User: The target is the cell division protein ZapA from Desulfoluna.

Target sequence: MTKANAQSLEEILTVDLFGETYKFKTDADSSEASAIVKSITDEVSRAGEGMKGPLTENRKFIQLLVATLNIAKELAEVKKNHADLHEKLTRKSATLIEKLGGCQP

Starting nanobody, numbered sequentially along the chain: QVKLQESGGGLVQPGESLTLSCAVSVRNFIILMTGWYRQAPGKQREMVASIIIMDLIYYLDSVKGRFTVSRDNTKNTVKLQMNSLKPEDTAIYYCNAAVLVNGRIRDYWGQGTQVTVSS

The predicted pose of the binder on its target:
Amino acid sequence: MTKANAQSLEEILTVDLFGETYKFKTDADSSEASAIVKSITDEVSRAGEGMKGPLTENRKFIQLLVATLNIAKELAEVKKNHADLHEKLTRKSATLIEKLGGCQP
Amino acid sequence: QVKLQESGGGLVQPGESLTLSCAVSVRNFIILMTGWYRQAPGKQREMVASIIIMDLIYYLDSVKGRFTVSRDNTKNTVKLQMNSLKPEDTAIYYCNAAVLVNGRIRDYWGQGTQVTVSS
Repeated sequence: MTKANAQSLEEILTVDLFGETYKFKTDADSSEASAIVKSITDEVSRAGEGMKGPLTENRKFIQLLVATLNIAKELAEVKKNHADLHEKLTRKSATLIEKLGGCQP
Repeated sequence: QVKLQESGGGLVQPGESLTLSCAVSVRNFIILMTGWYRQAPGKQREMVASIIIMDLIYYLDSVKGRFTVSRDNTKNTVKLQMNSLKPEDTAIYYCNAAVLVNGRIRDYWGQGTQVTVSS
């Protein structure tokens, strides 16, 4: 995008991972930004739950990779559930129209 | 199931070389990383060298230039070539595989093989 809507506020996301602090500029609002950070940090923690020993760069990388895969899987499931729900509502609407005596042309 | 079997440890003189080998038997799992850890008496286990699935390689600073890790996916083996060995390299060496299981990383370990560099 060559420009944001002129009234967008830029916010600083602070993400703490692996004992490091990362800062990003974002046009997401504060609540949305916090939810994104929480999702990432929760999945990174979950991916490495039970791991022992020092956290080397290769361990950090696979932890992020797994977190990313988990988030992508959840997104795919949400997309599928949304599509299934949409299909179900479409069928119920068609059934109701039929029961109301064919309000169709 | 994931199974790891190490071989190649032993007693050597300073400056000599050893090659450790690890047979990795895995079925129906994705291996995220394979590598080698070591543990000397009274010390914590430390990663010596590892390879992730995209061939990014890590080495412990004290072994860089002396140790080389490699993986042969067709033979399902991971090797650690150890050159210019020093008494400080004396430790039990463990093969490790970090495996993706149910959205989590699970570590699998071999039984360990002793490497002793005489002082």

Reply: All structures and binding changes here are computational predictions, not measurements.

User: What do the nanobody swaps L32W, S50Y, I52Y and R104N do?

Reply: Predicted binding is greatly reduced, and no reliable complex emerges. Originally, L32 and I52 lie against ZapA's I62, S50 hydrogen-bonds to its N58, and R104 pairs with its E49. The new aromatic rings may crowd the interface, but no single swap can be blamed.

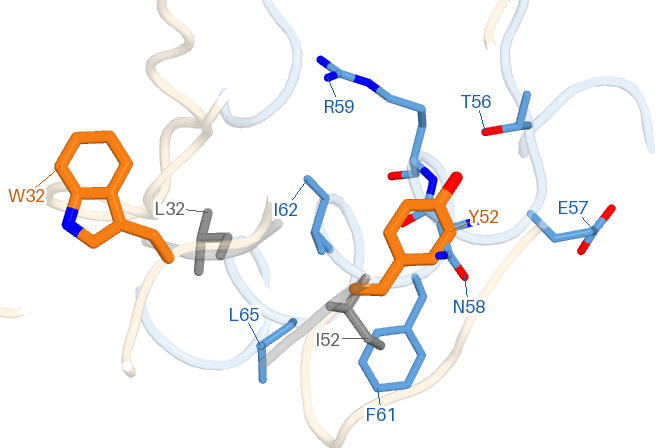
I52Y and L32W, overlaid on the earlier pose near N58, F61 and I62, with old side chains gray, new ones orange and target residues blue. In every panel, a dashed line is a polar contact in that particular model; the discussion ignores those that don't recur across predictions.

User: What about M33E with L56S?

Reply: Predicted affinity is higher, and both swaps carry forward. In CDR1, M33 rests against ZapA's N58 and I62, whereas E33 forms a salt bridge with its R59. In CDR2, L56 only grazes the target's N58, while S56 hydrogen-bonds to it, taking over from the nanobody's S50. Matching polar partners plausibly helps, though the swaps share the credit.

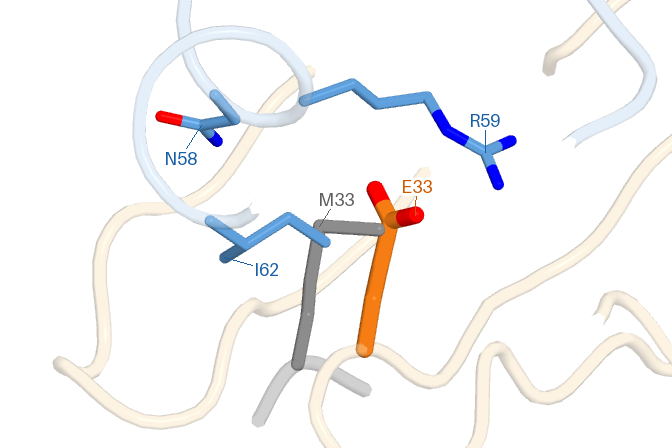
M33E beside the target's N58, R59 and I62.

User: How do L100W and D107E in CDR3 compare with the best design so far?

Reply: They bring a predicted loss. W100 retains leucine's contact with ZapA's V66, reaches its L69 and hydrogen-bonds to its N70. E107 keeps aspartate's bonds to the target's R59 and K52 backbone but no longer nestles against K52, and the nanobody's I105 loses a backbone bond to ZapA's G50. The larger side chains may shift the loop.

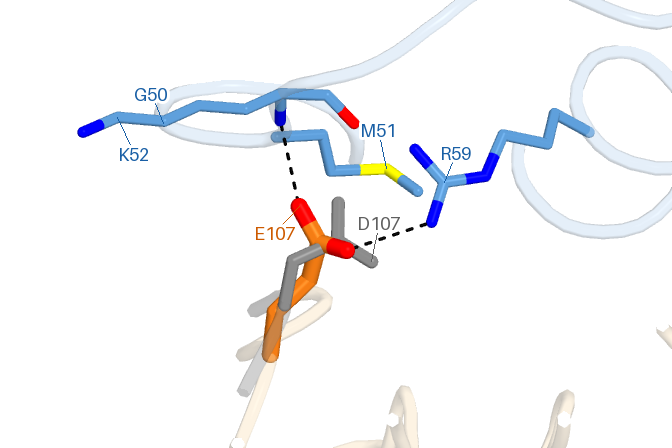
D107E near the target's G50, K52 and R59.

User: And S56L together with R106A?

Reply: Predicted binding is reduced. L56 keeps a backbone bond to ZapA's N58 but lacks serine's hydroxyl, and the framework loses contact with the target's P54. Position 106 just brushes ZapA's G50 either way, so losing serine is the likelier cause.

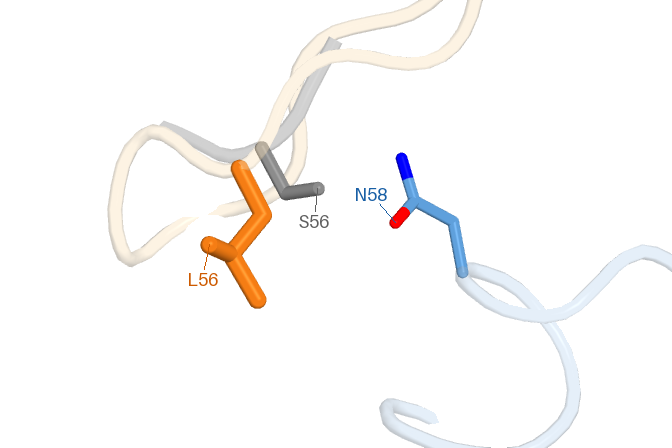
S56L beside the target's N58.

User: What happens in a round with E33D and L100V?

Reply: There is a large predicted loss, with no dependable pose. Both swaps shorten a side chain while keeping its chemistry. E33 reaches ZapA's R59 and L100 its V66, so either replacement may fall short.

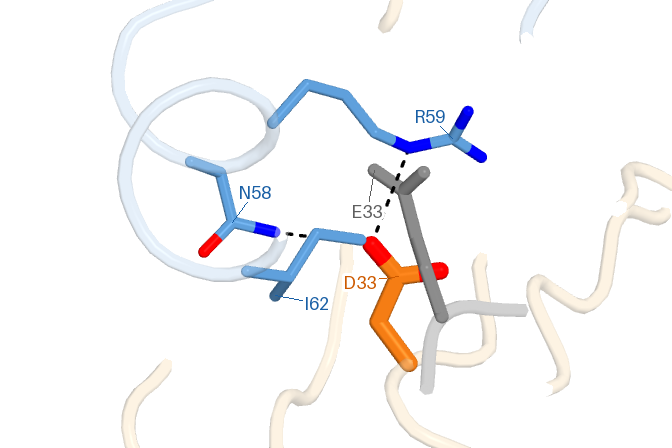
E33D near the target's N58, R59 and I62.

User: What does I105T do alone?

Reply: It is predicted to be strongly deleterious, leaving the binding mode unresolved. The nanobody's I105 sits among ZapA's M51, I62, Q63 and V66, with its backbone bonded to the target's A47 and G50. Threonine is also branched, but smaller and polar, which suggests this site needs a substantial hydrophobic anchor.

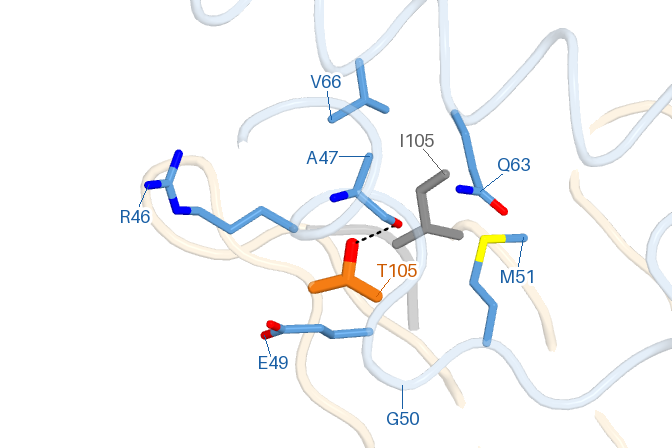
I105T among the target's A47, G50, M51, Q63 and V66.

User: How about Y58P, A98T, I105L and D107A?

Reply: Predicted affinity is much lower, and the complex cannot be placed reliably. The swaps remove Y58's ring from ZapA's T56, reshape the I105 anchor and take away D107's charge beside the target's R59, which A98 only skims. Whether leucine alone could serve at 105 stays open.

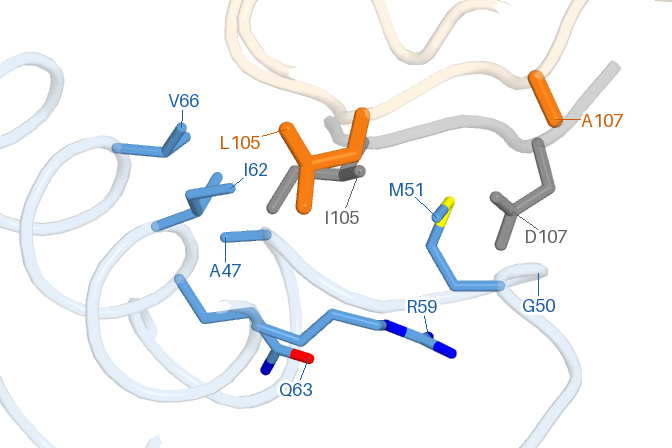
I105L and D107A near the target's M51, R59, I62 and V66.

User: What comes of R106I?

Reply: Predicted binding is improved, so I106 joins the best design so far. Both side chains merely graze ZapA's G50, and the nanobody's L32 loosens from the target's V66, so the contacts don't explain the gain. A branched residue might favor an extended backbone between I105 and D107.

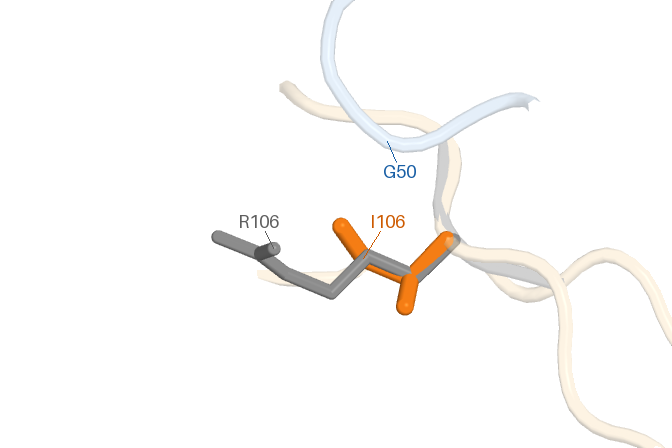
R106I beside the target's G50.

User: And F29L with M54T?

Reply: The pair is predicted to be neutral and is not kept. Position 29 has no lasting target contact with either residue. T54 retains methionine's contact with ZapA's F61 but gives up its L65, which therefore seems dispensable.

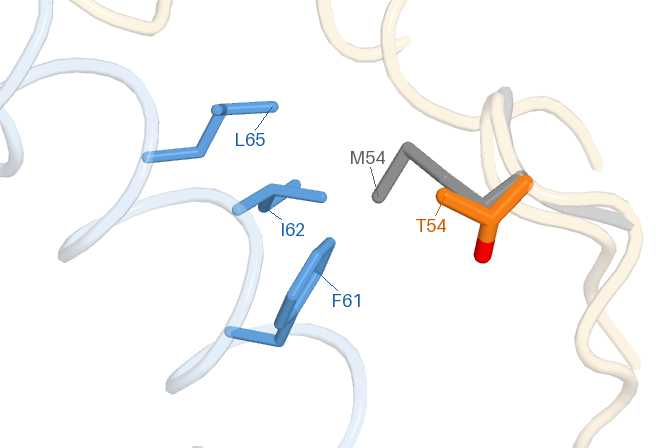
M54T near the target's F61, I62 and L65.

User: What do L32K and S56K do?

Reply: Predicted binding is sharply reduced. K32 presses against ZapA's hydrophobic I62, which leucine only brushes, while K56 loses serine's hydrogen bonds to the target's N58. Added positive charge may also be unwelcome near ZapA's R59.

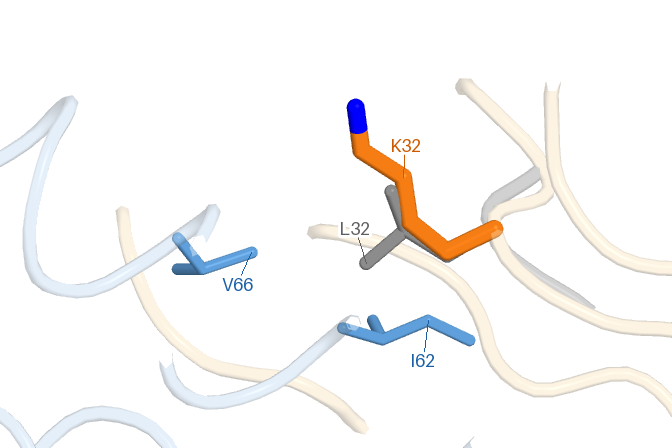
L32K beside the target's I62 and V66.

User: How does a round of I30T, T34M, M54T and I57T fare?

Reply: It gives a predicted gain, and all four swaps carry forward. Positions 30 and 34 stay clear of the target, 57 still just skims ZapA's N58, and T54 again holds its F61 without its L65. No new contact explains the result. Since M54T was part of a neutral pair earlier, the others may contribute, perhaps by shaping the loops.

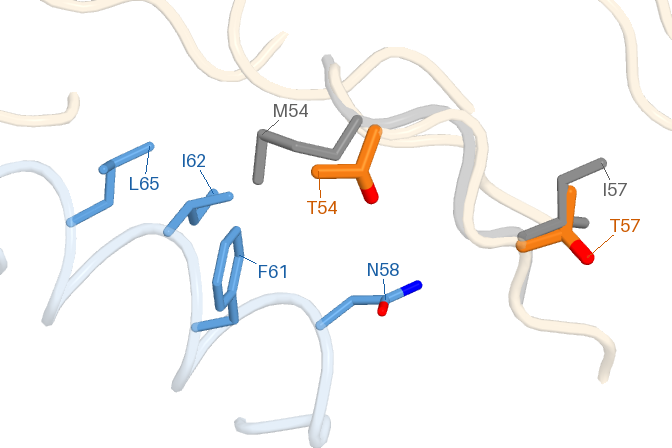
M54T and I57T near the target's N58, F61 and L65.

User: What about L32Y by itself?

Reply: Predicted affinity falls steeply. L32 lightly touches ZapA's I62 and V66, but Y32 finds no stable partner. The nanobody's E33 loses its salt bridge to the target's R59, and framework contacts rearrange. The ring apparently forces a different seating, so even a lightly engaged position can restrict size.

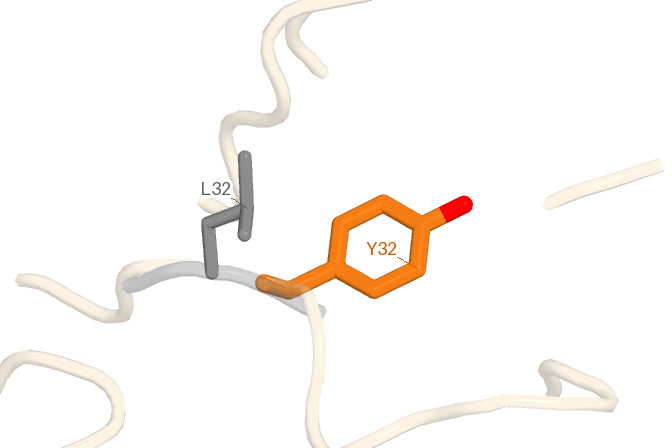
L32Y, with the old binder overlaid on the new pose and no target residue close enough to draw.

User: And I52Q?

Reply: This swap is predicted to be deleterious. I52 lies against ZapA's N58, F61 and I62. Glutamine adds a hydrogen bond to the N58 backbone, but both it and the nanobody's T54 lose F61, and S56 loses its backbone bond. A polar contact seems a poor trade for covering that aromatic ring.

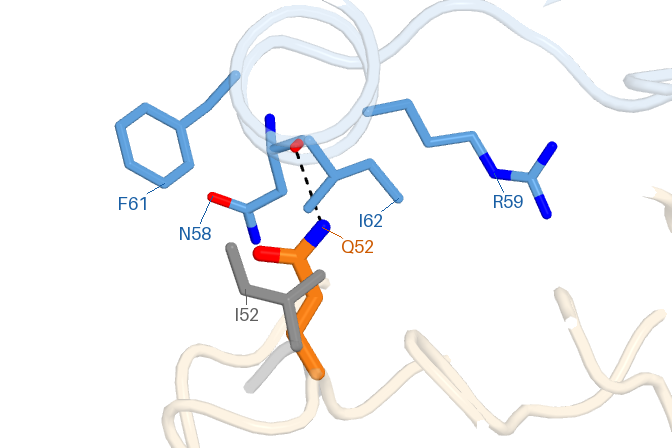
I52Q near the target's N58, F61 and I62.

User: What follows from L32S and N96I?

Reply: Predicted binding is reduced. S32 still grazes ZapA's I62 but no longer its V66, and position 96 remains at the fringe of its R59. Elsewhere, contacts with the target's K52, P54 and F61 disappear, hinting at a shift that either swap could cause.

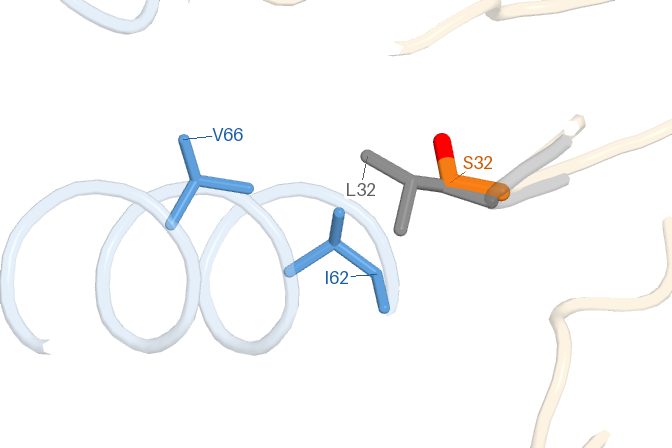
L32S beside the target's I62 and V66.

User: What does Y58M do?

Reply: Predicted affinity is lower. M58 keeps tyrosine's contact with ZapA's T56 and adds its N58, but the framework's M47 and W109 let go of the target's P54 and K52. The rigid ring may help seat the framework against that loop.

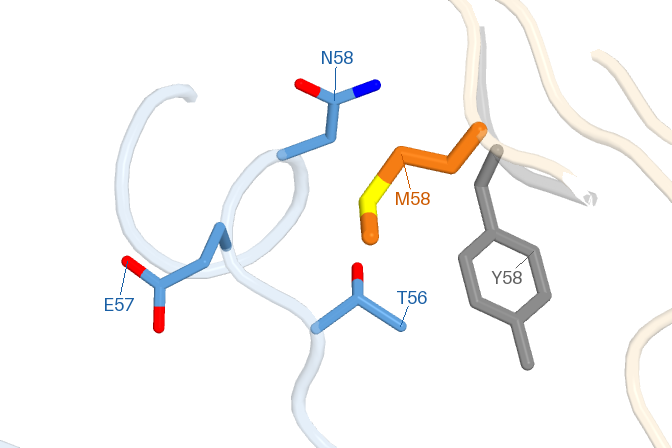
Y58M beside the target's T56, E57 and N58.

User: How about G103D with R104S?

Reply: Predicted binding is essentially unchanged, and neither swap is kept. D103 preserves glycine's backbone bond to ZapA's N70 and adds salt bridges to its R46 and K73. S104 bonds to the R46 backbone and removes arginine's like-charge pairing there, but gives up the salt bridge to the target's E49. Gains and losses may cancel.

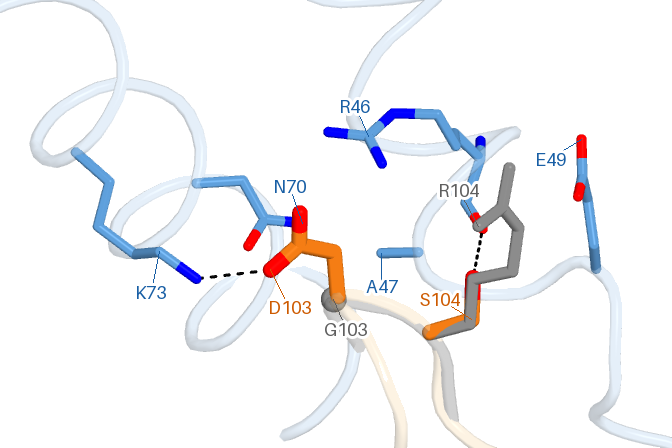
G103D and R104S near the target's R46, E49, N70 and K73.

User: And a round of E33R, T54K, G103Y and D107W?

Reply: The predicted loss is large, and no trustworthy pose remains. E33 and D107 both pair with ZapA's R59, so this removes both acids and puts a like charge nearby. That is a plausible cause, though lysine by the target's F61 and tyrosine by its N70 may contribute.

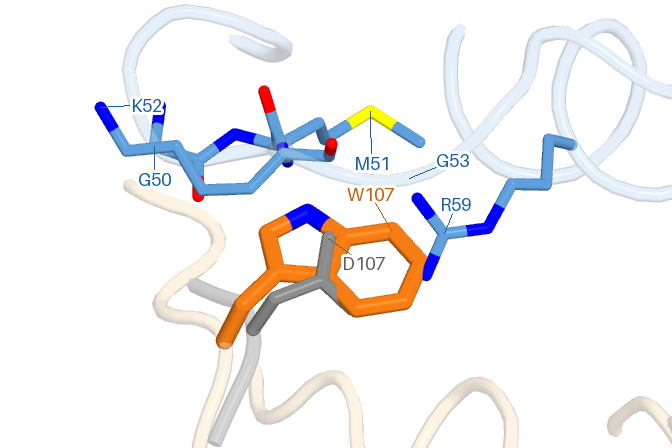
D107W, overlaid on the earlier pose near the target's G50, K52 and R59.

User: What about L32P, I53K, Y58G and L100R?

Reply: Together they are predicted to be highly deleterious. P32 moves against ZapA's I62, and R100 keeps its V66 while bonding to its N70. Position 53 stays out of contact. However, G58 abandons the target's T56, and D107 loses a backbone bond to ZapA's G50. Proline and glycine may also unsettle the nanobody's backbone.

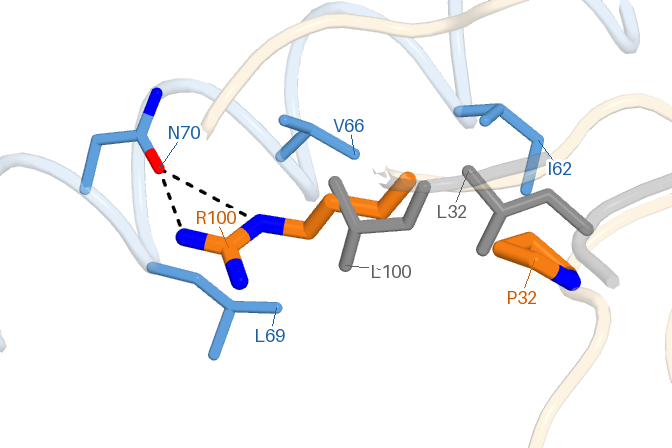
L100R and L32P near the target's I62, V66 and N70.

User: What do I52D, L100V, I106S and D107L do?

Reply: Predicted affinity is far lower, with no credible complex. A charge replaces I52 beside ZapA's F61 and I62, while a hydrophobe replaces D107 beside its R59. Both look mismatched, but shortening L100 and losing I106 cloud the attribution.

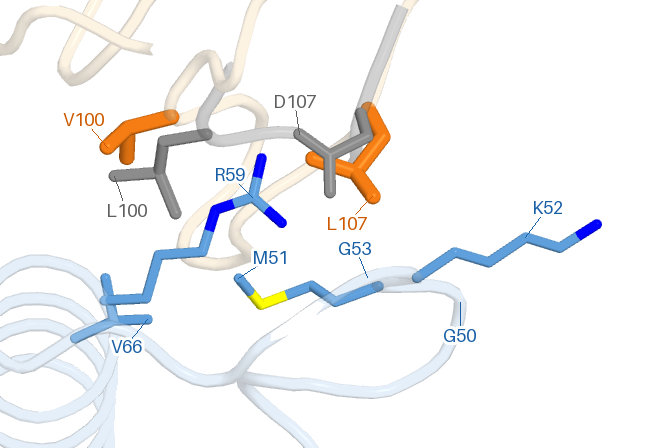
D107L and L100V near the target's K52, R59 and V66.

User: Which design is best overall?

Reply: The one carrying I30T, M33E, T34M, M54T, L56S, I57T and R106I. Its predicted binding is greatly improved over the start, and its modelled interface is confident.

Its sequence is: QVKLQESGGGLVQPGESLTLSCAVSVRNFTILEMGWYRQAPGKQREMVASIIITDSTYYLDSVKGRFTVSRDNTKNTVKLQMNSLKPEDTAIYYCNAAVLVNGRIIDYWGQGTQVTVSS

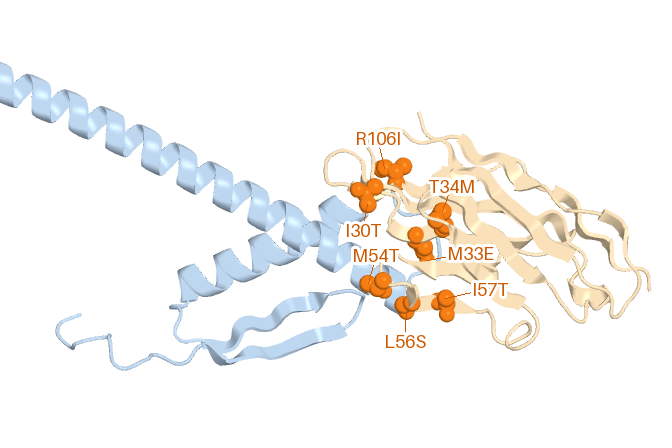
The final complex, with the target pale blue, the binder pale orange and side chains changed from the start as orange spheres.

User: What does this target want from a binder?

Reply: The predictions favor hydrophobic side chains against ZapA's helical surface: I105 among the target's M51, I62, Q63 and V66, I52 against its F61 and I62, and L100 on its V66. They also favor the acids E33 and D107 around ZapA's R59, and a small hydroxyl, S56, at its N58.

The target's loop is held by backbone bonds from I105 and D107 and by the nanobody's Y37, M47, Y58 and W109. Isoleucine is preferred to arginine at 106, while 54 and the 103–104 pair allow some variation.

The predictions argue against polar replacements at 52 or 105, tyrosine at 32 and methionine at 58. Less certainly, since those swaps come in groups, they argue against shortening or removing the acids and adding positive charge near ZapA's R59. An added contact is a poor guide when it displaces existing ones.